# Mutating a minibinder against a DUF4166 protein

The target was a DUF4166 domain-containing protein from Betaproteobacteria.

Target sequence: MGESFDRLPPAVQRFHKLAGLQELHGWVDIEAPSTPAARLLALCLGTPLRATSGPIRFELRAAAESETWTRHFPSQKMTSRLRLEARRVVEQLGAARLTFELCEAEGRLEMRLMGLRFFGVPCPRWLLPKVVAEETGQNDRLHFRVQASLPVIGTVTSYRGHLIVAEKT

Starting minibinder: NEGMSEEEEEERRQAKREFAAIVINMARTAIRRLREMGGDSEADRAVAELAFKLLKAALAAVEEDPDGNEDLIRQLRELIEILQ

Co-folded model of the target and the binder:
């Protein structure tokens, strides 16, 4: 990232510089999986199952080699483990291991899906889900938008909102 | 049938085993998560019905060559019984 990181909004930069144990608060709007197959996949990933809106509590455990993100949505929690490998983020989310590349575009941080393993089995490129994973910022707010969908199966996960990433005095 | 090498046949058998293993893992996860949440909505029953159909498809696939697949077949039948 380097110079690309410096072009990101300050709230996004502050979020990604956090270390140790952190707790952030914000708001989230969640859509339910669109089909029974999408719901089955969401169960396997631990992603949200109900359409709802409300407060989110975000817990971060940032260590030297990895981070644990726990999102407390209004009706369930979602835990993922992330590791940074060069310019790529490897995320373990339930049964899935996802590999993302990080890109900056017009002040947005985008995570682009490069690969996926499901219950340890690599997903062929033609079956990779379409993933939107974006962060931007305004003032003290980090805004996020995440959506994952597959042909025929539909939308597996879709949520958006913000986290307050306050500046320390 | 006569045009397939032994390598191609083994690859196909391995793919069926991988499919069955994935379906087993998906069904166990879904059953566990639905029980934890007390899920008995129409959407949750539709998921259970899909899992049942996937288990039956996986069982049919591995039963075509049952030698060496006894554990997969046992697990598939167990899960099918749970979901009725």
């Amino acid at each position: 990232m380097g110079e690309s990181f410096d072009r990101l909004p300050p709230a996004v930069q502050r979020f990604h510089k956090l270390a140790g144990l952190q707790e952030l608060h914000g708001w989230v709007d969640i859509e339910a999986p669109s089909t029974p197959a999408a719901r089955l996949l969401a169960l396997c990933l631990g992603t949200p199952l109900r359409a709802t809106s409300g407060p989110i509590r975000f817990e971060l455990r940032a260590a030297a080699e990895s981070e644990t993100w726990t999102r407390h949505f209004p009706s369930q929690k979602m835990t993922s483990r992330l590791r940074l490998e060069a310019r790529r983020v490897v995320e373990q989310l339930g049964a899935a291991r996802l590999t993302f590349e990080l890109c900056e575009a017009e002040g947005r941080l985008e995570m682009r899906l490069m690969g996926l393993r499901f219950f340890g089995v690599p997903c062929p490129r033609w079956l990779l889900p379409k993933v939107v994973a974006e962060e931007t910022g305004q003032n003290d707010r980090l805004h996020f938008r995440v959506q994952a969908s597959l042909p025929v199966i539909g939308t597996v996960t879709s949520y958006r909102g913000h986290l307050i990433v306050a500046e320390k005095t | 049938n006569e045009g397939m090498s032994e390598e191609e046949e083994e690859e196909r058998r391995q793919a069926k085993r991988e499919f069955a293993a994935i379906v087993i893992n998906m069904a166990r996860t879904a059953i566990r998560r639905l029980r934890e949440m007390g899920g008995d909505s129409e959407a949750d029953r539709a998921v259970a019905e899909l899992a049942f159909k996937l288990l039956k498809a996986a069982l049919a696939a591995v039963e075509e060559d049952p030698d060496g697949n006894e554990d997969l077949i046992r697990q598939l039948r167990e899960l099918i019984e749970i979901l009725q």

All structures and binding changes described here were predicted by computation, and none was measured.

## Contacts along the first two helices

The first candidate, p.Ile22Val with p.Ala43Glu, was expected to weaken binding greatly compared with the starting design, which remained the incumbent. In binder helix 1, Val22 was a carbon smaller than isoleucine but still lay against target Phe118 and Val121. In helix 2, Glu43 rested on target Arg39 as alanine had, with no salt bridge despite its new charge. These unchanged partners did not explain the loss.

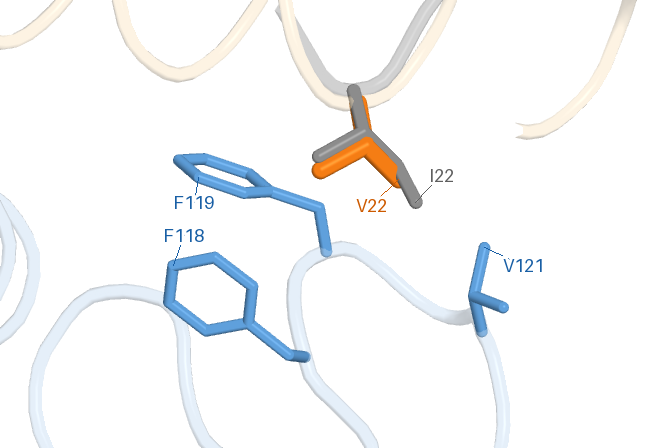
The p.Ile22Val site, with the old side chain in gray, the new one in orange, and target Phe118, Phe119 and Val121 in blue. Each close-up shows one of several predicted models, with close polar atoms joined by dashes; the description keeps to bonds found in a majority of the models.

Relative to the incumbent, p.Asn25Gly with p.Thr29Val was predicted to bind far worse. Removing the side chain at binder position 25 left little contact with target Phe119. A turn along helix 1, Val29 kept target Cys44 and reached Phe119, while binder Glu18 settled against target Val121. Gaining contacts was evidently no guarantee of a better prediction.

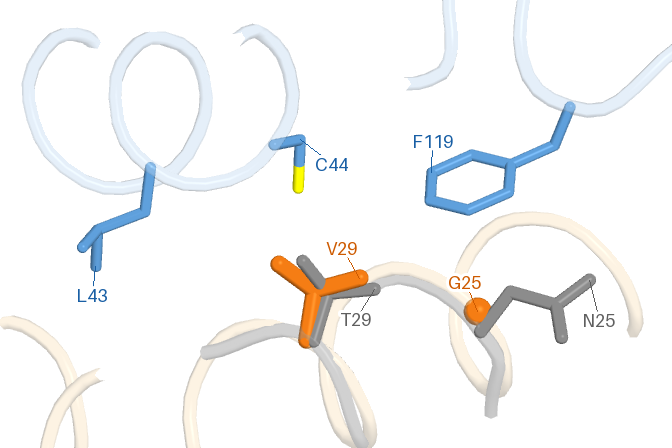
Mutations p.Thr29Val and p.Asn25Gly beside target Leu43, Cys44 and Phe119.

My read on p.Ile22Val, p.Thr29Val and p.Ala43Glu together: a large predicted loss in affinity. All three binder positions kept their partners, and both valines also met target Phe119. The contacts again offered no cause, and regrouping mutations from the earlier candidates isolated none of them.

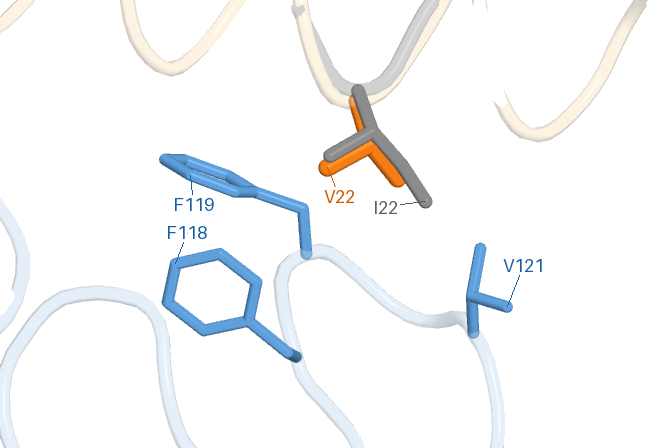
The p.Ile22Val mutation among target Phe118, Phe119 and Val121.

## Around target Pro36, Arg39 and Leu43

The pair p.Arg33Leu and p.Ala46Tyr was expected to weaken binding severely. In the incumbent, binder Arg33 donated a hydrogen bond to the backbone of target Leu43, and binder Ala46 sat against target Pro36. The candidate could not be placed reliably on the target. A leucine side chain cannot make that bond, and tyrosine may have been too bulky for the alanine's place, so either could have contributed.

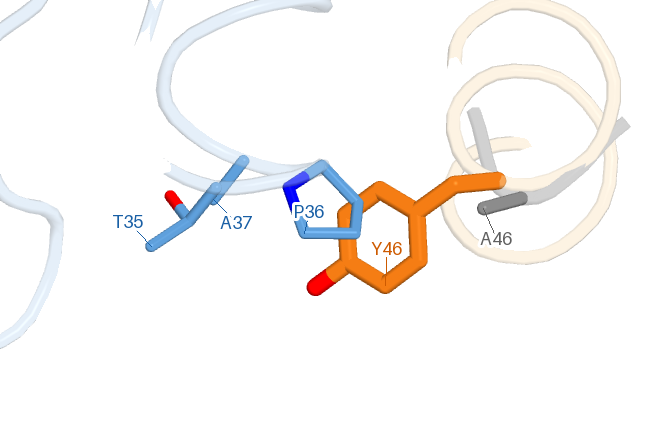
The p.Ala46Tyr mutation, overlaid on the incumbent's pose, with target Thr35, Pro36 and Ala37.

Against the incumbent, p.Arg33Asp with p.Asp44Gln was computed to bind much worse. No dependable binding arrangement emerged. Aspartate at binder position 33 could not replace arginine as a donor to the target Leu43 backbone, and neutral glutamine could not keep the salt bridge from binder Asp44 to target Arg39. Losing both polar anchors was a plausible cause.

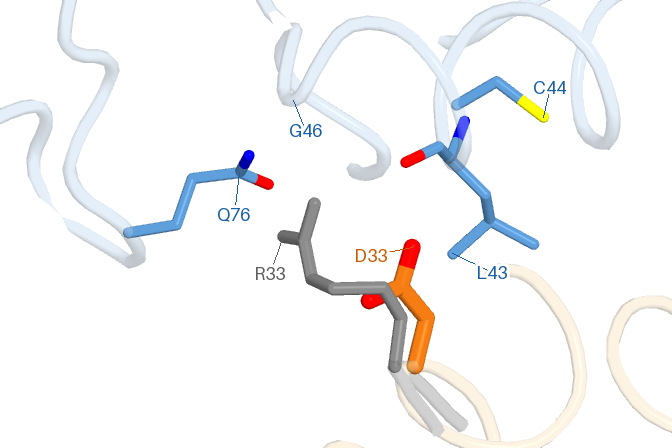
The p.Arg33Asp mutation, superimposed on the incumbent's pose, near target Leu43, Cys44, Gly46 and Gln76.

For p.Thr29Ile with p.Leu34Met, my reading was a steep drop in predicted affinity. On binder helix 1, Thr29 had touched target Cys44 and Leu34 had touched target Leu43, but the new complex was too uncertain to assign contacts. Both replacements were hydrophobic, suggesting that matching the greasy character of this surface was insufficient without a suitable shape.

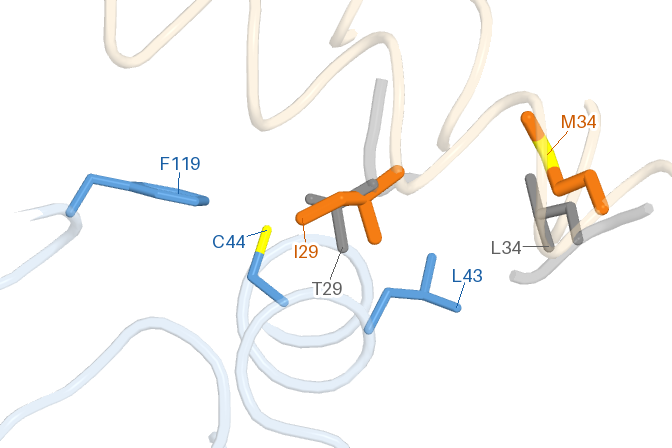
Mutations p.Thr29Ile and p.Leu34Met with target Leu43, Cys44 and Phe119.

Combining p.Met37Tyr, p.Ala43Gly and p.Leu50Ile was predicted to weaken binding sharply. Binder Met37 had met target Leu49, Ala43 had met target Arg39, and Leu50 had covered target Ala37 and Leu40. The candidate's position on the target was unresolved. A rigid ring, a more flexible backbone and a shifted branch point could each have disturbed the fit.

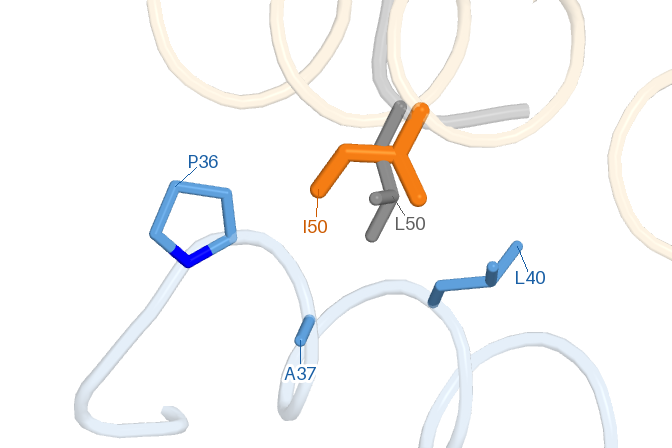
The p.Leu50Ile mutation opposite target Pro36, Ala37 and Leu40.

Compared with the incumbent, a candidate carrying p.Leu34Phe, p.Met37Leu and p.Ala46Met was expected to bind far less well. The original binder residues had rested on target Leu43, Leu49 and Pro36, respectively, whereas their replacements had no trustworthy placement. Extra bulk at binder positions 34 and 46 may have kept the helices from seating, although the mutation at 37 could not be excluded.

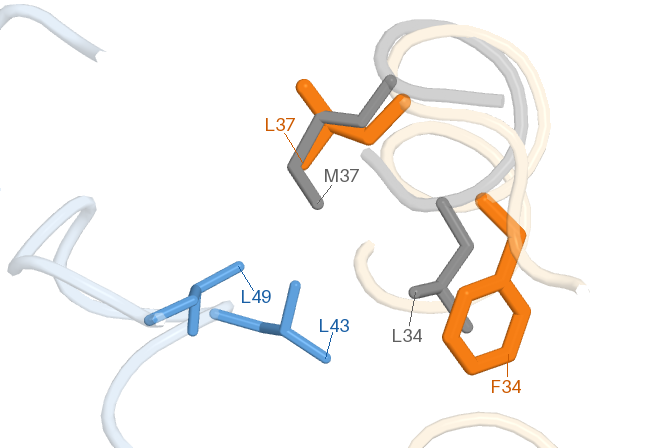
Mutations p.Met37Leu and p.Leu34Phe alongside target Leu43 and Leu49.

## The rim and center of the hydrophobic patch

My read on p.Glu18Asn with p.Glu81Arg: a predicted gain in affinity. This candidate became the incumbent, and both mutations were carried forward. In binder helix 1, Glu18 had only grazed target Val121, whereas Asn18 packed against it. A neutral amide may have been easier to hold beside a hydrophobic side chain than a carboxylate. Binder position 81, in helix 3, had no lasting target contact before or after, but its charge reversal might have acted indirectly, so the credit belonged to the pair.

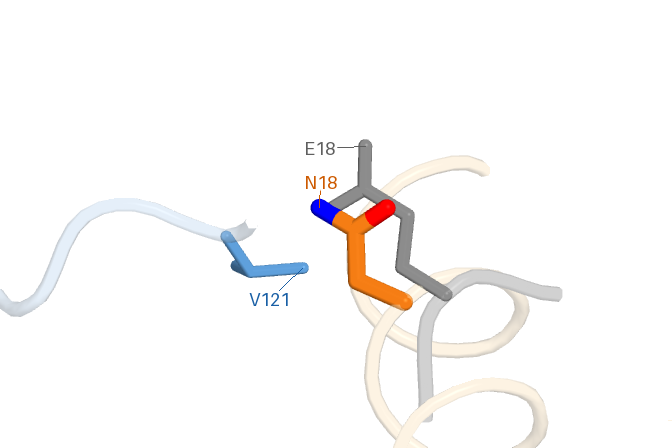
The p.Glu18Asn mutation next to target Val121.

Together, p.Asn25Phe, p.Ala30Glu and p.Ser41Val were expected to impair binding greatly. Binder Asn25 had lain against target Phe119, Ala30 had brushed target Leu40 and Leu43, and Ser41, in a binder loop, had skimmed target Arg39. No reliable complex was obtained. Placing a charged glutamate beside the target's leucines was one plausible penalty, since burying a charge strips away its water.

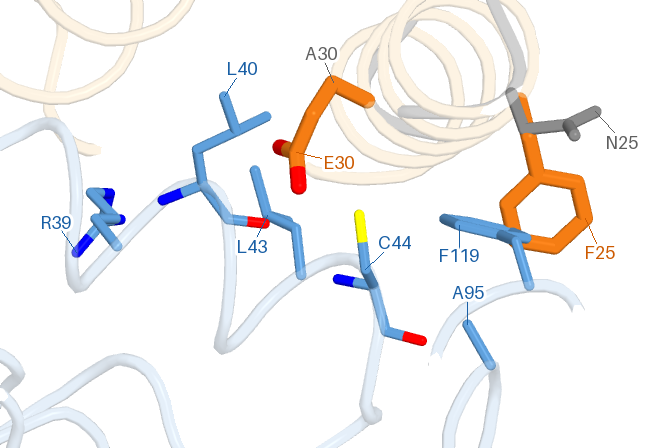
Mutations p.Asn25Phe and p.Ala30Glu, laid onto the incumbent's pose, with target Arg39, Leu40, Leu43, Cys44, Ala95 and Phe119.

Relative to the incumbent, the set p.Met37Trp, p.Val47Pro and p.Leu54Arg was predicted to bind much more weakly. Binder Trp37 kept target Leu49 and added Leu43, but helix 2 gave up contacts. Its Pro47 held target Arg39 and Leu40 while losing Pro36, its Ala43 left target Arg39, and its Arg54 lacked the leucine's faint contact with target Leu40. Proline has no backbone amide hydrogen and may have distorted the helix.

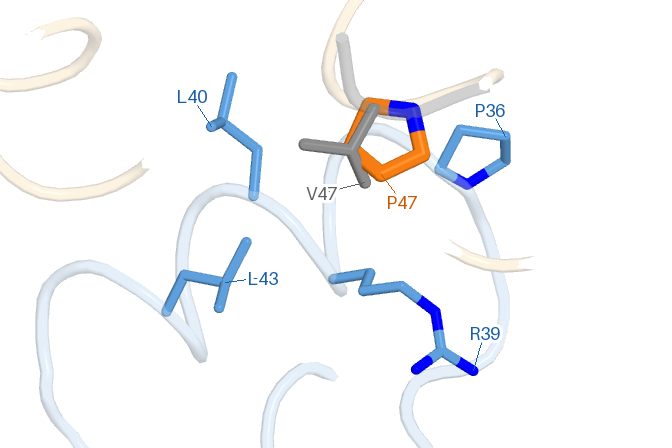
The p.Val47Pro mutation facing target Pro36, Arg39, Leu40 and Leu43.

I read p.Ile22Thr, p.Ser41Val and p.Leu54Phe as a predicted loss in affinity, though less severe than the earlier losses. Binder Thr22 kept target Phe118 but lost Val121, and binder Met26 slipped off target Leu40. Neither Val41 nor Phe54 of the binder engaged the target steadily. Thinner hydrophobic packing, perhaps caused by the polar hydroxyl at position 22, was a reasonable explanation.

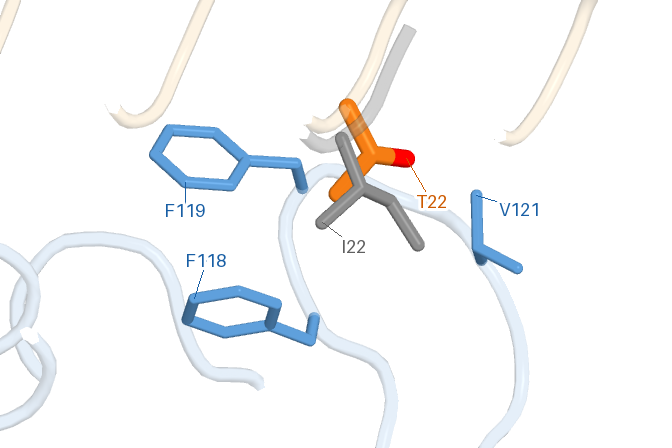
The p.Ile22Thr mutation with target Phe118, Phe119 and Val121.

## Facing target Phe119 and Leu40

Pairing p.Asn25Asp with p.Leu50Ile was expected to weaken binding substantially. Binder Asp25 still met target Phe119, but now set a negative charge against the nonpolar ring. Binder Ile50 touched target Pro36 in place of Ala37 and Leu40, showing that leucine and its isomer need not reach the same surface. Either effect might have been costly.

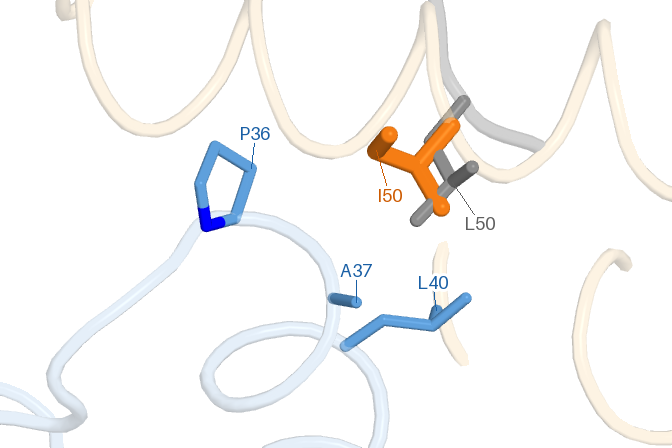
The p.Leu50Ile mutation near target Pro36, Ala37 and Leu40.

Set against the incumbent, p.Asn18Arg with p.Asn25Val and p.Ala30Leu was computed to bind far worse. The binder's asparagines had contacted target Val121 and Phe119, respectively, and its Ala30 had lightly touched target Leu40 and Leu43. The candidate had no well-defined position on the target, as had also happened with glutamate at binder position 30. That hinted at limited room there, although other mutations accompanied both replacements.

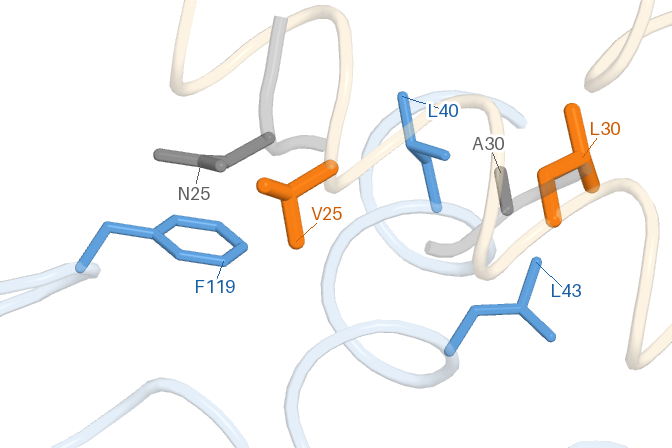
Mutations p.Ala30Leu and p.Asn25Val beside target Leu40, Leu43 and Phe119.

My read on p.Asn25Thr with p.Leu50Tyr: a major loss in modelled affinity. Binder Thr25 retained target Phe119, and Tyr50 retained target Ala37 and Leu40, so the contacts did not account for the outcome. The larger, partly polar tyrosine may have fitted less well than leucine, but its effect was not separated from the threonine's.

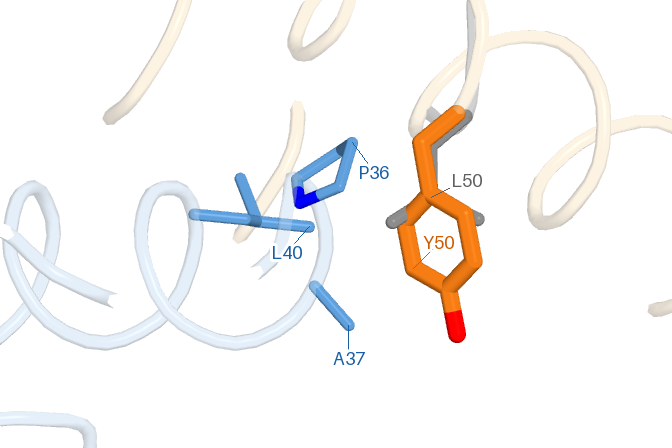
The p.Leu50Tyr mutation with target Pro36, Ala37 and Leu40.

The combination of p.Met26Tyr, p.Thr29Val and p.Leu34Ile was predicted to reduce binding drastically. Binder Met26 had spanned target Leu40, Cys44, Phe118 and Phe119, while binder Thr29 and Leu34 had met target Cys44 and Leu43. The new side chains could not be located with confidence. Flexible methionine can bend to fit among several neighbors in ways a flat ring cannot, which made position 26 a likely, though unproven, contributor.

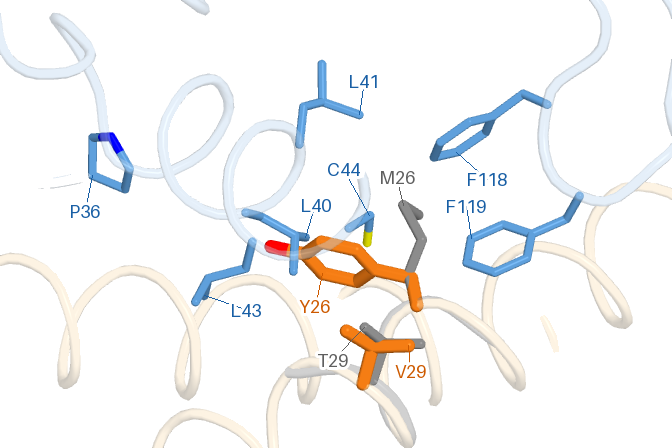
Mutations p.Met26Tyr and p.Thr29Val, overlaid on the incumbent's pose, amid target residues including Leu40, Leu43, Cys44, Phe118 and Phe119.

Relative to the incumbent, p.Ile22Val with p.Asn25Gly and p.Glu49Arg was predicted to bind better, and all three were kept. Binder Val22 preserved the packing on target Phe118 and Val121, Gly25 scarcely reached target Phe119, and position 49 in helix 2 had no persistent target contact with either side chain. No new contact at these sites explained the gain.

Both p.Ile22Val and p.Asn25Gly had appeared in candidates predicted to be much weaker, always alongside p.Ala43Glu, p.Thr29Val or both. Suspicion therefore shifted toward those companions. However, this binder also carried Asn18, Arg49 and Arg81, and its less negative charge may have mattered too.

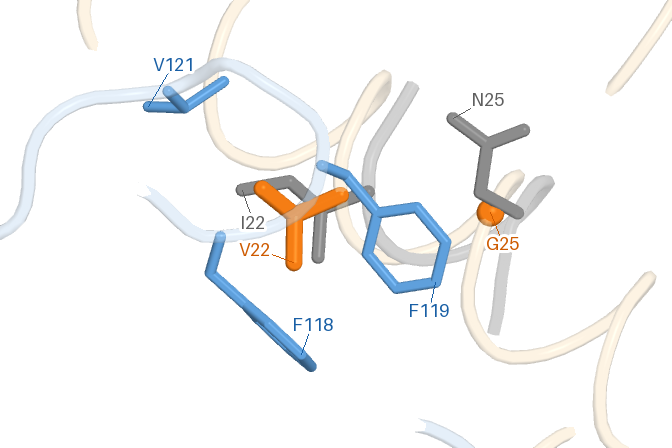
Mutations p.Ile22Val and p.Asn25Gly opposite target Phe118, Phe119 and Val121.

## The whole interface

That last candidate was the best overall, carrying p.Glu18Asn, p.Ile22Val, p.Asn25Gly, p.Glu49Arg and p.Glu81Arg. It was predicted to bind far better than the starting design, and its interface was modelled with confidence.

Final minibinder: NEGMSEEEEEERRQAKRNFAAVVIGMARTAIRRLREMGGDSEADRAVARLAFKLLKAALAAVEEDPDGNEDLIRQLRELIRILQ

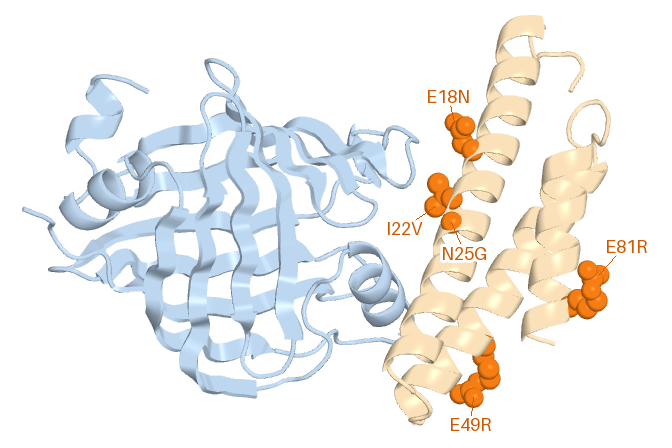
The final complex, with the target in pale blue, the binder in pale orange, and side chains that differ from the start as orange spheres.

The predictions favored a closely fitted, mostly hydrophobic face built from two binder helices. On helix 1, that meant flexible Met26 among target Leu40, Cys44, Phe118 and Phe119, and an aliphatic valine or isoleucine at position 22 against target Phe118 and Val121. Binder Thr29, Leu34 and Met37 covered target Cys44, Leu43 and Leu49. On helix 2, small Ala43 and Ala46 and aliphatic Val47 and Leu50 fitted the target helix from Pro36 to Leu40. Polar anchoring came from binder Arg33, a donor to the target Leu43 backbone, and acidic binder Asp44, paired with target Arg39.

The predicted gains came from grouped mutations around this core: neutral asparagine at binder position 18, valine at 22, glycine at 25, and arginine for glutamate at 49 and 81, away from direct contact. The predictions disfavored candidates that enlarged binder positions 30 or 46, put a ring at 26 or proline at 47, removed the polar anchors, or replaced Thr29, Leu34, Met37, Ala43 or Leu50. Because every candidate carried several mutations, these preferences remained inferences about individual positions.